# Nanobody mutations against a DUF4363 family protein

The target is a DUF4363 family protein from an Acidimicrobiia bacterium.

Target sequence: MSATRLRGLVASTLVVLVLSSCSAARPSWEVWDLTWATAQSAVPSASALVASGESGLCDSGLAQLRSIRSDLVPTPEPLLDETMNDWIETAEAALFACPPINDESYEAAFAELDQLEAAIESLIAGR

Starting nanobody, numbered sequentially along the chain: QVQLVESGGGLVQAGGSLRLSCAASGRTDNILAMGWFRQAPGKEREIVGAINWFGGRTYYADSVRGRVTISRDYAQNTVYLQMNSLKPEDTAVYYCAALAREDDGDSGIETLKLYWGQGTQVTVSS

Modelled complex:
């Protein structure tokens, strides 16, 4: 089943992807900016987590991120792709673990996200 | 096939407030997010903020954070941009945008499509 499904996808995708790969297009900045904004909204702030008193925001945030993650890369700028992938992986891990706010693991995970977001915004501004 | 109609623009004095509205119609069941962009004279169009259609979570660009709020009315498929403490540099045409996942028509592959409203002028006088 999975092998047949994978070969079917690869065969259909290879026909379309061969045409797409030969002329693979990156999204426009405007499409990607709204996509990126949508992804950022998936990560709850510390104040939202405190106000909710529950980790349900992490679960719903993870579902939101997973629904759009495949649209975040490729980005409009090739230099941005790897940092964007790092952000996606870090955000998913943080939302999945959903560490308590008063824990060092929370600070580490969300500090890394802040650093990655700053790097992404710096690359966006340089264009 | 989403249609967006903005309203609420106009002339306002610095320090004032405006509320923009964007009514969505057509095929709204495949919208993932809606947002606001603006284009000042001689500048590129830039994102102001966005709202995720599922959970209603919002994002704001740094240049407006703390001064704007995006909200929605699900019953009317309408998104609002509340702008406060307006400054002359906020003068721009404001555009509503919707991000929808749609079939390409030719290939059957779903892609993200961006739909735009007509734009509404906001002018902030000093």
């Amino acid at each position: 089943m999975s092998a047949t499904r994978l070969r079917g996808l690869v065969a259909s995708t290879l026909v379309v992807l061969v045409l797409s790969s030969c002329s693979a297009a990156r999204p426009s900045w405007e499409v990607w900016d709204l996509t990126w904004a949508t992804a950022q909204s998936a990560v709850p702030s510390a104040s939202a987590l405190v106000a909710s008193g529950e980790s349900g925001l992490c679960d719903s945030g993870l579902a939101q991120l997973r629904s759009i993650r495949s649209d975040l890369v490729p980005t409009p700028e090739p230099l941005l792709d790897e940092t964007m992938n790092d952000w996606i992986e870090t955000a998913e891990a943080a939302l999945f673990a959903c560490p308590p706010i008063n824990d060092e693991s929370y600070e580490a995970a969300f500090a890394e996200l802040d650093q990655l977001e700053a790097a992404i915004e710096s690359l966006i501004a340089g264009r | 096939q989403v249609q967006l109609v903005e309203s609420g623009g106009g002339l306002v004095q610095a320090g004032g407030s405006l509320r923009l509205s964007c009514a969505a119609s057509g095929r709204t069941d495949n919208i993932l997010a809606m947002g606001w962009f603006r284009q000042a004279p001689g500048k590129e169009r830039e994102i102001v903020g966005a709202i995720n259609w599922f959970g209603g979570r919002t994002y704001y660009a740094d240049s407006v954070r703390g001064r704007v709020t995006i909200s929605r009315d699900y019953a009317q498929n309408t998104v609002y941009l509340q702008m406060n403490s307006l400054k002359p540099e906020d003068t721009a045409v404001y555009y509503c945008a919707a991000l929808a996942r749609e079939d390409d028509g030719d290939s059957g592959i779903e892609t993200l499509k961006l739909y735009w409203g007509q734009g509404t002028q906001v002018t902030v006088s000093s």

All structures and binding outcomes here are computed predictions, with no affinity measurements behind them.

## Mutant 1: position 97

The nanobody receives threonine in place of Ala97, a CDR3 residue that only grazes target Leu34. Computed binding is essentially unchanged, and the starting design remains the parent sequence. Thr97 is just as peripheral, although binder Phe37 picks up a contact with target Asp33.

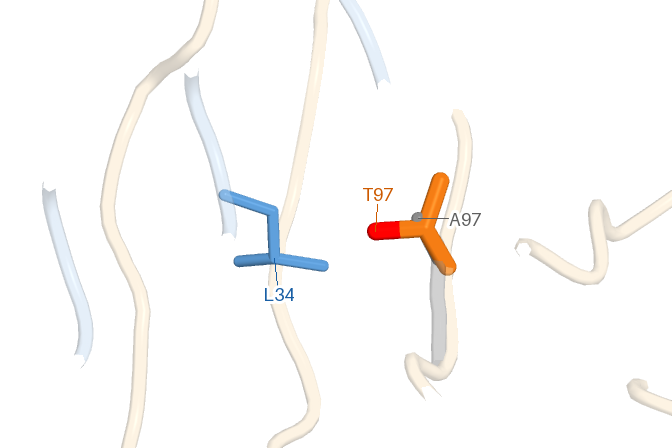
Threonine (orange) in place of binder Ala97 (gray), with target Leu34 in blue. These views use one predicted model apiece and draw its polar contacts as dashes; the text follows the consensus of the predictions, so the two can differ.

## Mutant 2: position 109

This mutant has valine in place of Ile109, a CDR3 residue with no consistent target contact. Predicted affinity holds level, so isoleucine stays. Val109 also finds no regular partner, which probably makes the missing carbon unimportant.

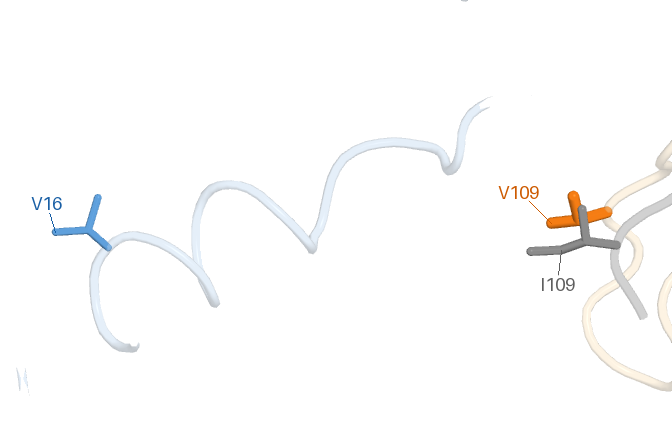
Valine in place of binder Ile109, shown with target Val16.

## Mutant 3: positions 35 and 101

Two mutations come together: serine in place of Gly35 in CDR1 and lysine in place of Arg101 in CDR3. Gly35 brushes target Leu34, while Arg101 forms a salt bridge with target Asp71 and a hydrogen bond to the backbone of target Ser67.

Computed binding goes down sharply, and neither mutation is kept. No reliable complex emerges. Lysine preserves the charge but lacks arginine's reach and forked hydrogen-bonding group, and serine may crowd the target leucine. This pair alone cannot separate those effects.

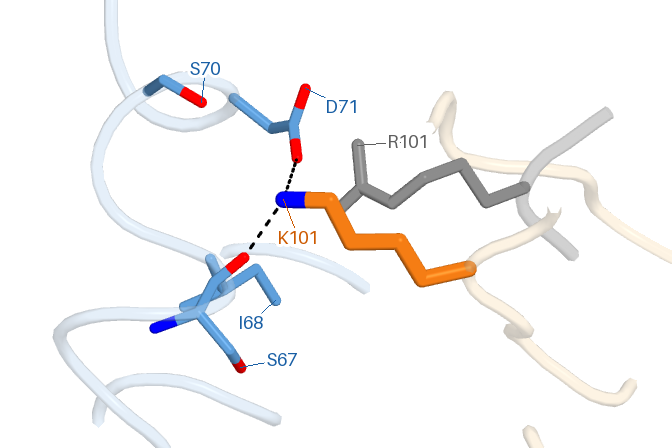
Lysine in place of binder Arg101, with target Ser67, Ile68, Ser70 and Asp71.

## Mutant 4: position 33

CDR1 takes asparagine in place of Ala33, whose methyl group rests against target Thr38. The prediction is about even, and the parent sequence stands. Asn33 hydrogen-bonds to target Thr38 and the backbone of target Leu34. Binder Phe37 and Leu112 gain contacts with target Asp33 and Val31, respectively, while binder Leu99 loses target Thr35. The new hydrogen bonds may only repay the cost of removing water from the amide.

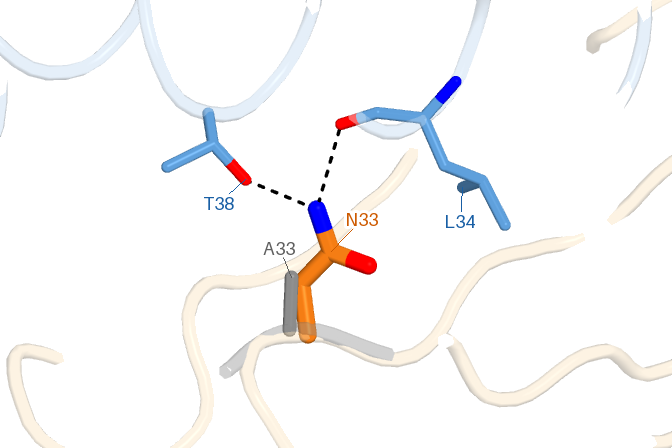
Asparagine in place of binder Ala33, with target Leu34 and Thr38.

## Mutant 5: position 52

The mutation is threonine in place of Asn52, a CDR2 residue lying against target Thr38 and Gln64. Predicted affinity increases, and this mutant becomes the parent sequence.

Thr52 makes only light contact with target Thr38, Ser41 and Gln64. Binder Arg57 gains a hydrogen bond to the backbone of target Ser41, while the salt bridge from binder Arg45 to target Glu30 disappears. The shorter side chain may let CDR2 settle in a way that suits Arg57.

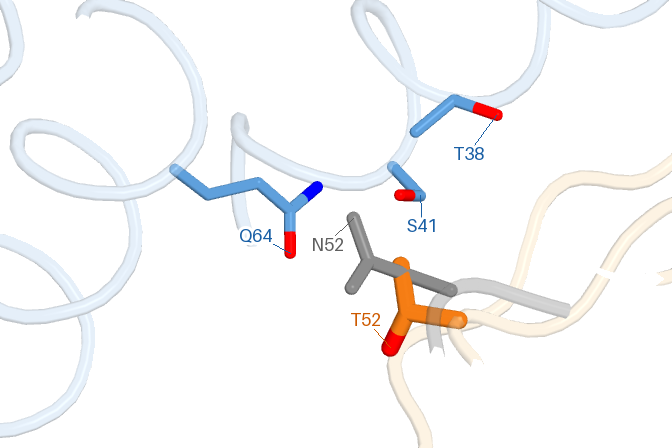
Threonine in place of binder Asn52, with target Thr38, Ser41 and Gln64.

## Mutant 6: positions 99 and 101

CDR3 carries tyrosine in place of Leu99 and aspartate in place of Arg101. Leu99 sits against target Leu34 and Thr35, and Arg101 engages target Asp71 and the Ser67 backbone.

The pair comes out far behind in the prediction and is dropped. The model cannot place this mutant on the target with confidence. Aspartate would face a like charge at target Asp71, and tyrosine may be too bulky for the leucine's space, but neither effect is isolated.

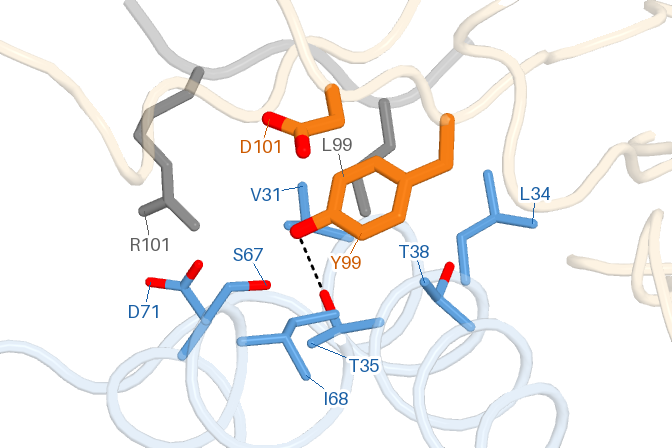
Tyrosine in place of binder Leu99 and aspartate in place of Arg101, with target residues including Leu34, Thr35, Ser67 and Asp71.

## Mutant 7: position 112

Here CDR3 has arginine in place of Leu112, which contacts target Thr35 and Asp71. The mutation is predicted to weaken binding greatly, so leucine is retained. There is no dependable bound structure to inspect. Although a nearby target aspartate could attract arginine, the position may need compact nonpolar packing, and binder Arg101 already pairs with that charge.

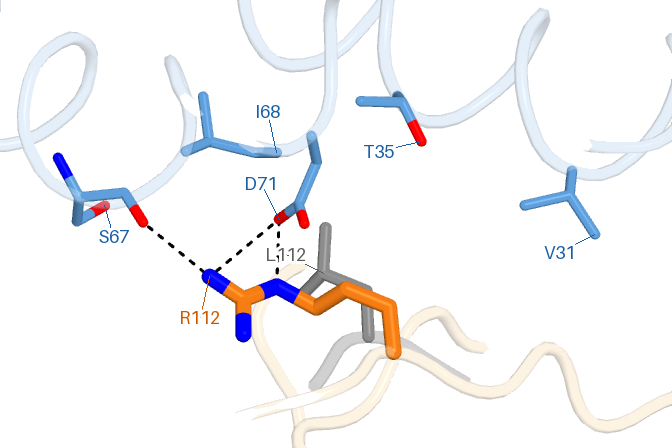
Arginine in place of binder Leu112, with target Val31, Thr35, Ser67, Ile68 and Asp71.

## Mutant 8: position 55

CDR2 receives glutamate in place of Gly55, which has no persistent contact with the target. Computed binding goes up, and Glu55 joins Thr52 in the parent sequence. The new side chain skims target Ser60 and Gln64, while binder Arg57 loses its packing against target Ala42. A carboxylate is compatible with this polar edge, but such faint contacts do not clearly explain the gain.

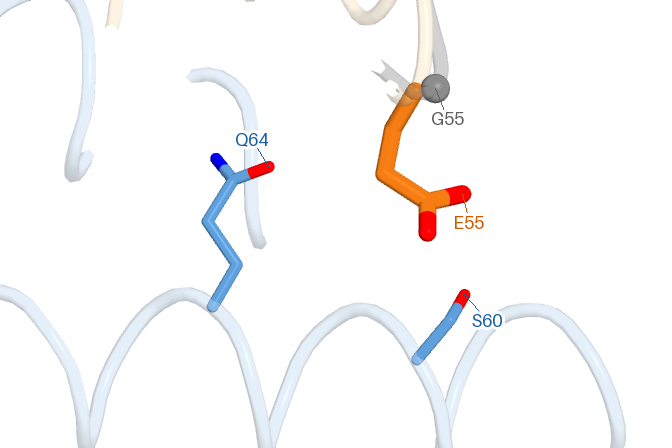
Glutamate in place of binder Gly55, with target Ser60 and Gln64.

## Mutant 9: positions 34 and 100

This mutant combines valine in place of Met34 in CDR1 with valine in place of Ala100 in CDR3. Binder Met34 scarcely reaches target Leu34, and Ala100 has no regular target partner.

The pair comes out ahead in the prediction, and both valines enter the parent sequence. Neither gains a target contact, and binder Phe37 loses its contact with target Asp33. The benefit may lie in the nanobody's own packing or loop shape, and it cannot be assigned to either mutation alone.

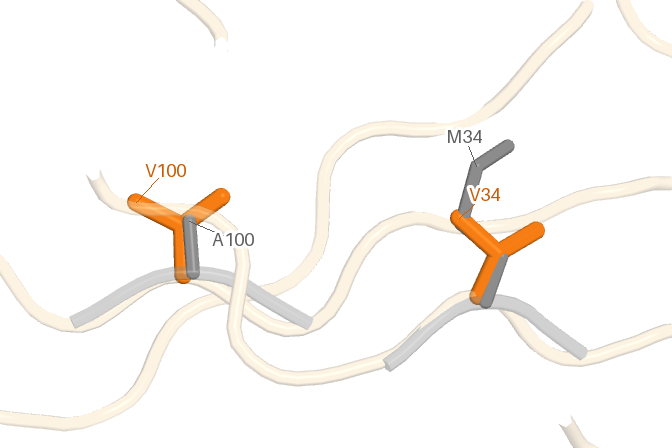
Valines in place of binder Met34 and Ala100, with no target residue near enough to draw.

## Mutant 10: position 114

The nanobody carries valine in place of Leu114, a CDR3 residue spanning target Glu30, Val31 and Leu34. Predicted affinity hardly moves, and the mutation is not adopted.

Of those partners, Val114 keeps only Val31, and binder Ile47 also loses target Leu34. Meanwhile, binder Tyr59 reaches target Ser41 and binder Trp116 hydrogen-bonds to target Glu30, which may offset the lost packing.

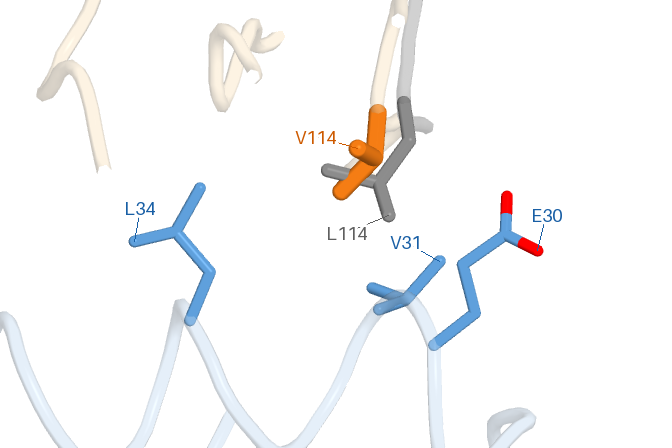
Valine in place of binder Leu114, with target Glu30, Val31 and Leu34.

## Mutant 11: position 33

CDR1 has arginine in place of Ala33, which in the current parent sequence lightly touches target Leu34 and Thr38. Predicted affinity decreases steeply, and alanine stays. The bound arrangement is too uncertain to give contacts. Since asparagine was tolerated in an earlier background, the likely problem is arginine's much greater length, its charge, or both.

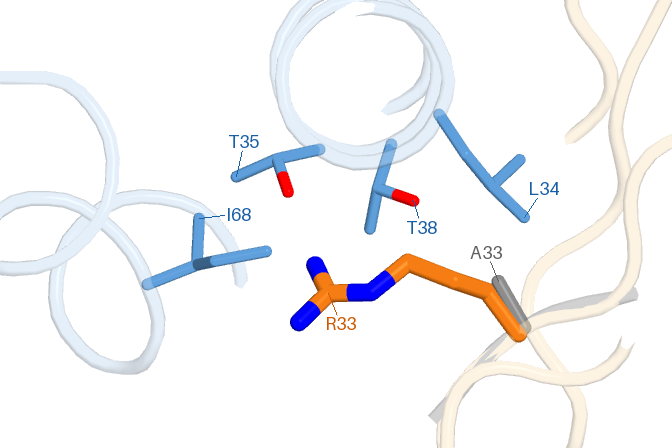
Arginine in place of binder Ala33, overlaid on the parent's pose, with target Leu34, Thr35, Thr38 and Ile68.

## Mutant 12: position 58

The mutation puts valine in place of Thr58, a CDR2 residue in marginal contact with target Ser41. Computed binding stays about the same, and threonine is kept. Val58 has a similar shape and the same slight contact, suggesting that the hydroxyl contributes little.

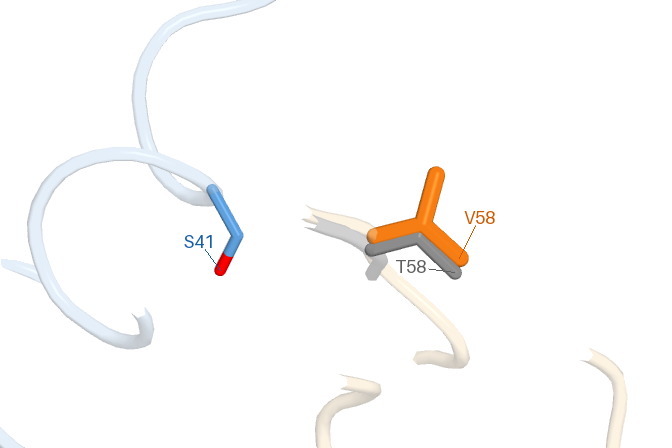
Valine in place of binder Thr58, with target Ser41.

## Mutant 13: position 35

Serine in place of Gly35 now appears alone, at the CDR1 site that brushes target Leu34. It is predicted to weaken binding severely and is discarded.

Ser35 presses against target Leu34, but binder Phe37 loses that leucine and binder Leu99 loses target Thr35. Even a small side chain here seems to displace more useful packing. Serine could therefore account for the result of mutant 3, leaving the effect of lysine at binder position 101 unresolved.

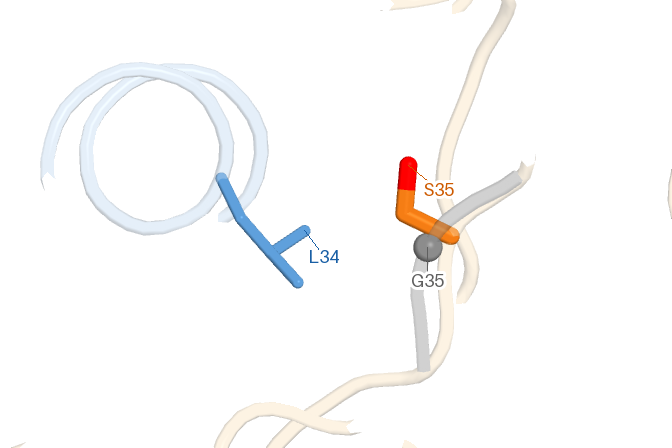
Serine in place of binder Gly35, with target Leu34.

## Mutant 14: position 114

CDR3 takes phenylalanine in place of Leu114, which lies across target Glu30, Val31 and Leu34. Computed binding goes down, leaving the parent sequence as it is. The ring retains all of these partners, and binder Phe37 gains target Glu30, but binder Leu112 loses target Thr35. Given that the smaller valine is tolerated, extra bulk probably disturbs the neighboring packing.

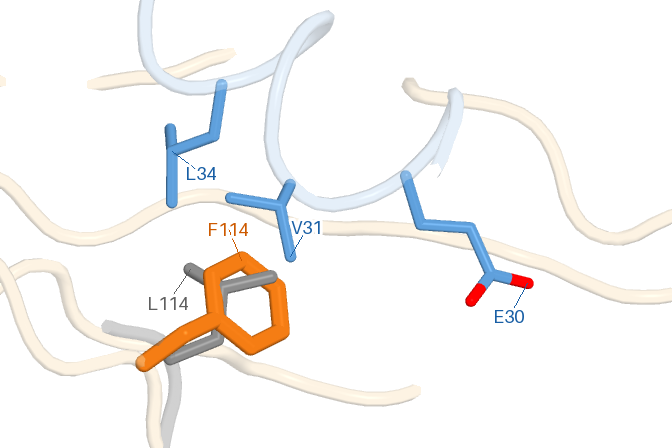
Phenylalanine in place of binder Leu114, with the parent overlaid on the new pose beside target Glu30, Val31 and Leu34.

## Mutant 15: position 35

This mutant has proline in place of Gly35, the CDR1 residue just within reach of target Leu34. It comes out far behind in the prediction, so glycine remains. No trustworthy complex is obtained. Proline may crowd the target leucine, as serine appears to, and may also distort the nanobody backbone.

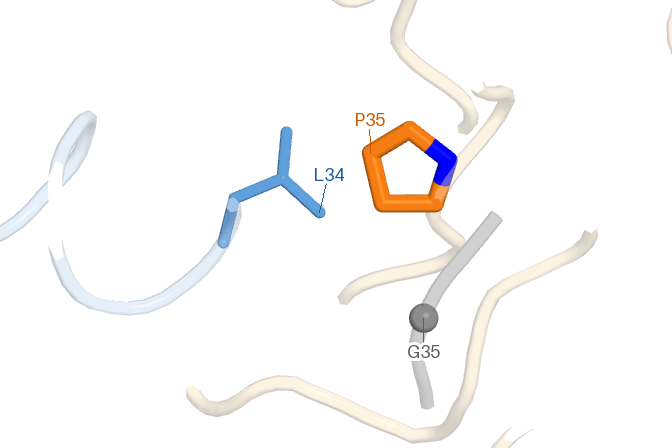
Proline in place of binder Gly35, with target Leu34.

## The final design and what the predictions favor

The best design is mutant 9, which carries Val34, Thr52, Glu55 and Val100. Its predicted binding is far stronger than that of the starting nanobody, and its interface is modelled with confidence.

Final sequence: QVQLVESGGGLVQAGGSLRLSCAASGRTDNILAVGWFRQAPGKEREIVGAITWFEGRTYYADSVRGRVTISRDYAQNTVYLQMNSLKPEDTAVYYCAALVREDDGDSGIETLKLYWGQGTQVTVSS

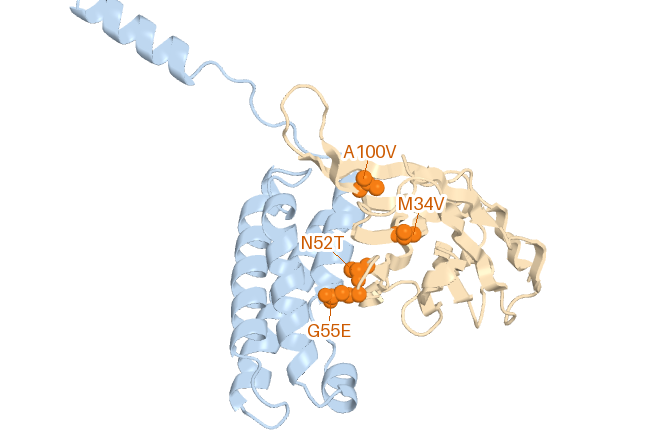
The final complex, with the target in pale blue, the binder in pale orange and the side chains that differ from the start as orange spheres.

The predictions favor hydrophobic side chains around target Leu34 and its helical neighbors Val31 and Thr35, supplied by binder Phe37, Ile47, Leu99, Leu112 and Leu114. Binder aromatics extend this surface, with Tyr59 on target Ala37 and Gln40 and Trp116 on target Glu30. Arginines provide the polar links: binder Arg45 and Arg101 pair with target Glu30 and Asp71, respectively, and binder Arg57 hydrogen-bonds to target Ser60 and the target backbone at Ser41, Ala42 and Leu57. No single mutation tests these arginines on their own.

Outside this core, the predictions favor binder Thr52, Glu55 and the Val34 and Val100 pair, all with little or no direct target contact. Within it, they favor keeping glycine at binder position 35, a small residue at 33, leucine at 112 and a modest aliphatic side chain at 114. The changes to avoid, by the same predictions, are serine or proline at 35, arginine at 33 or 112, phenylalanine at 114, and Tyr99 combined with Asp101.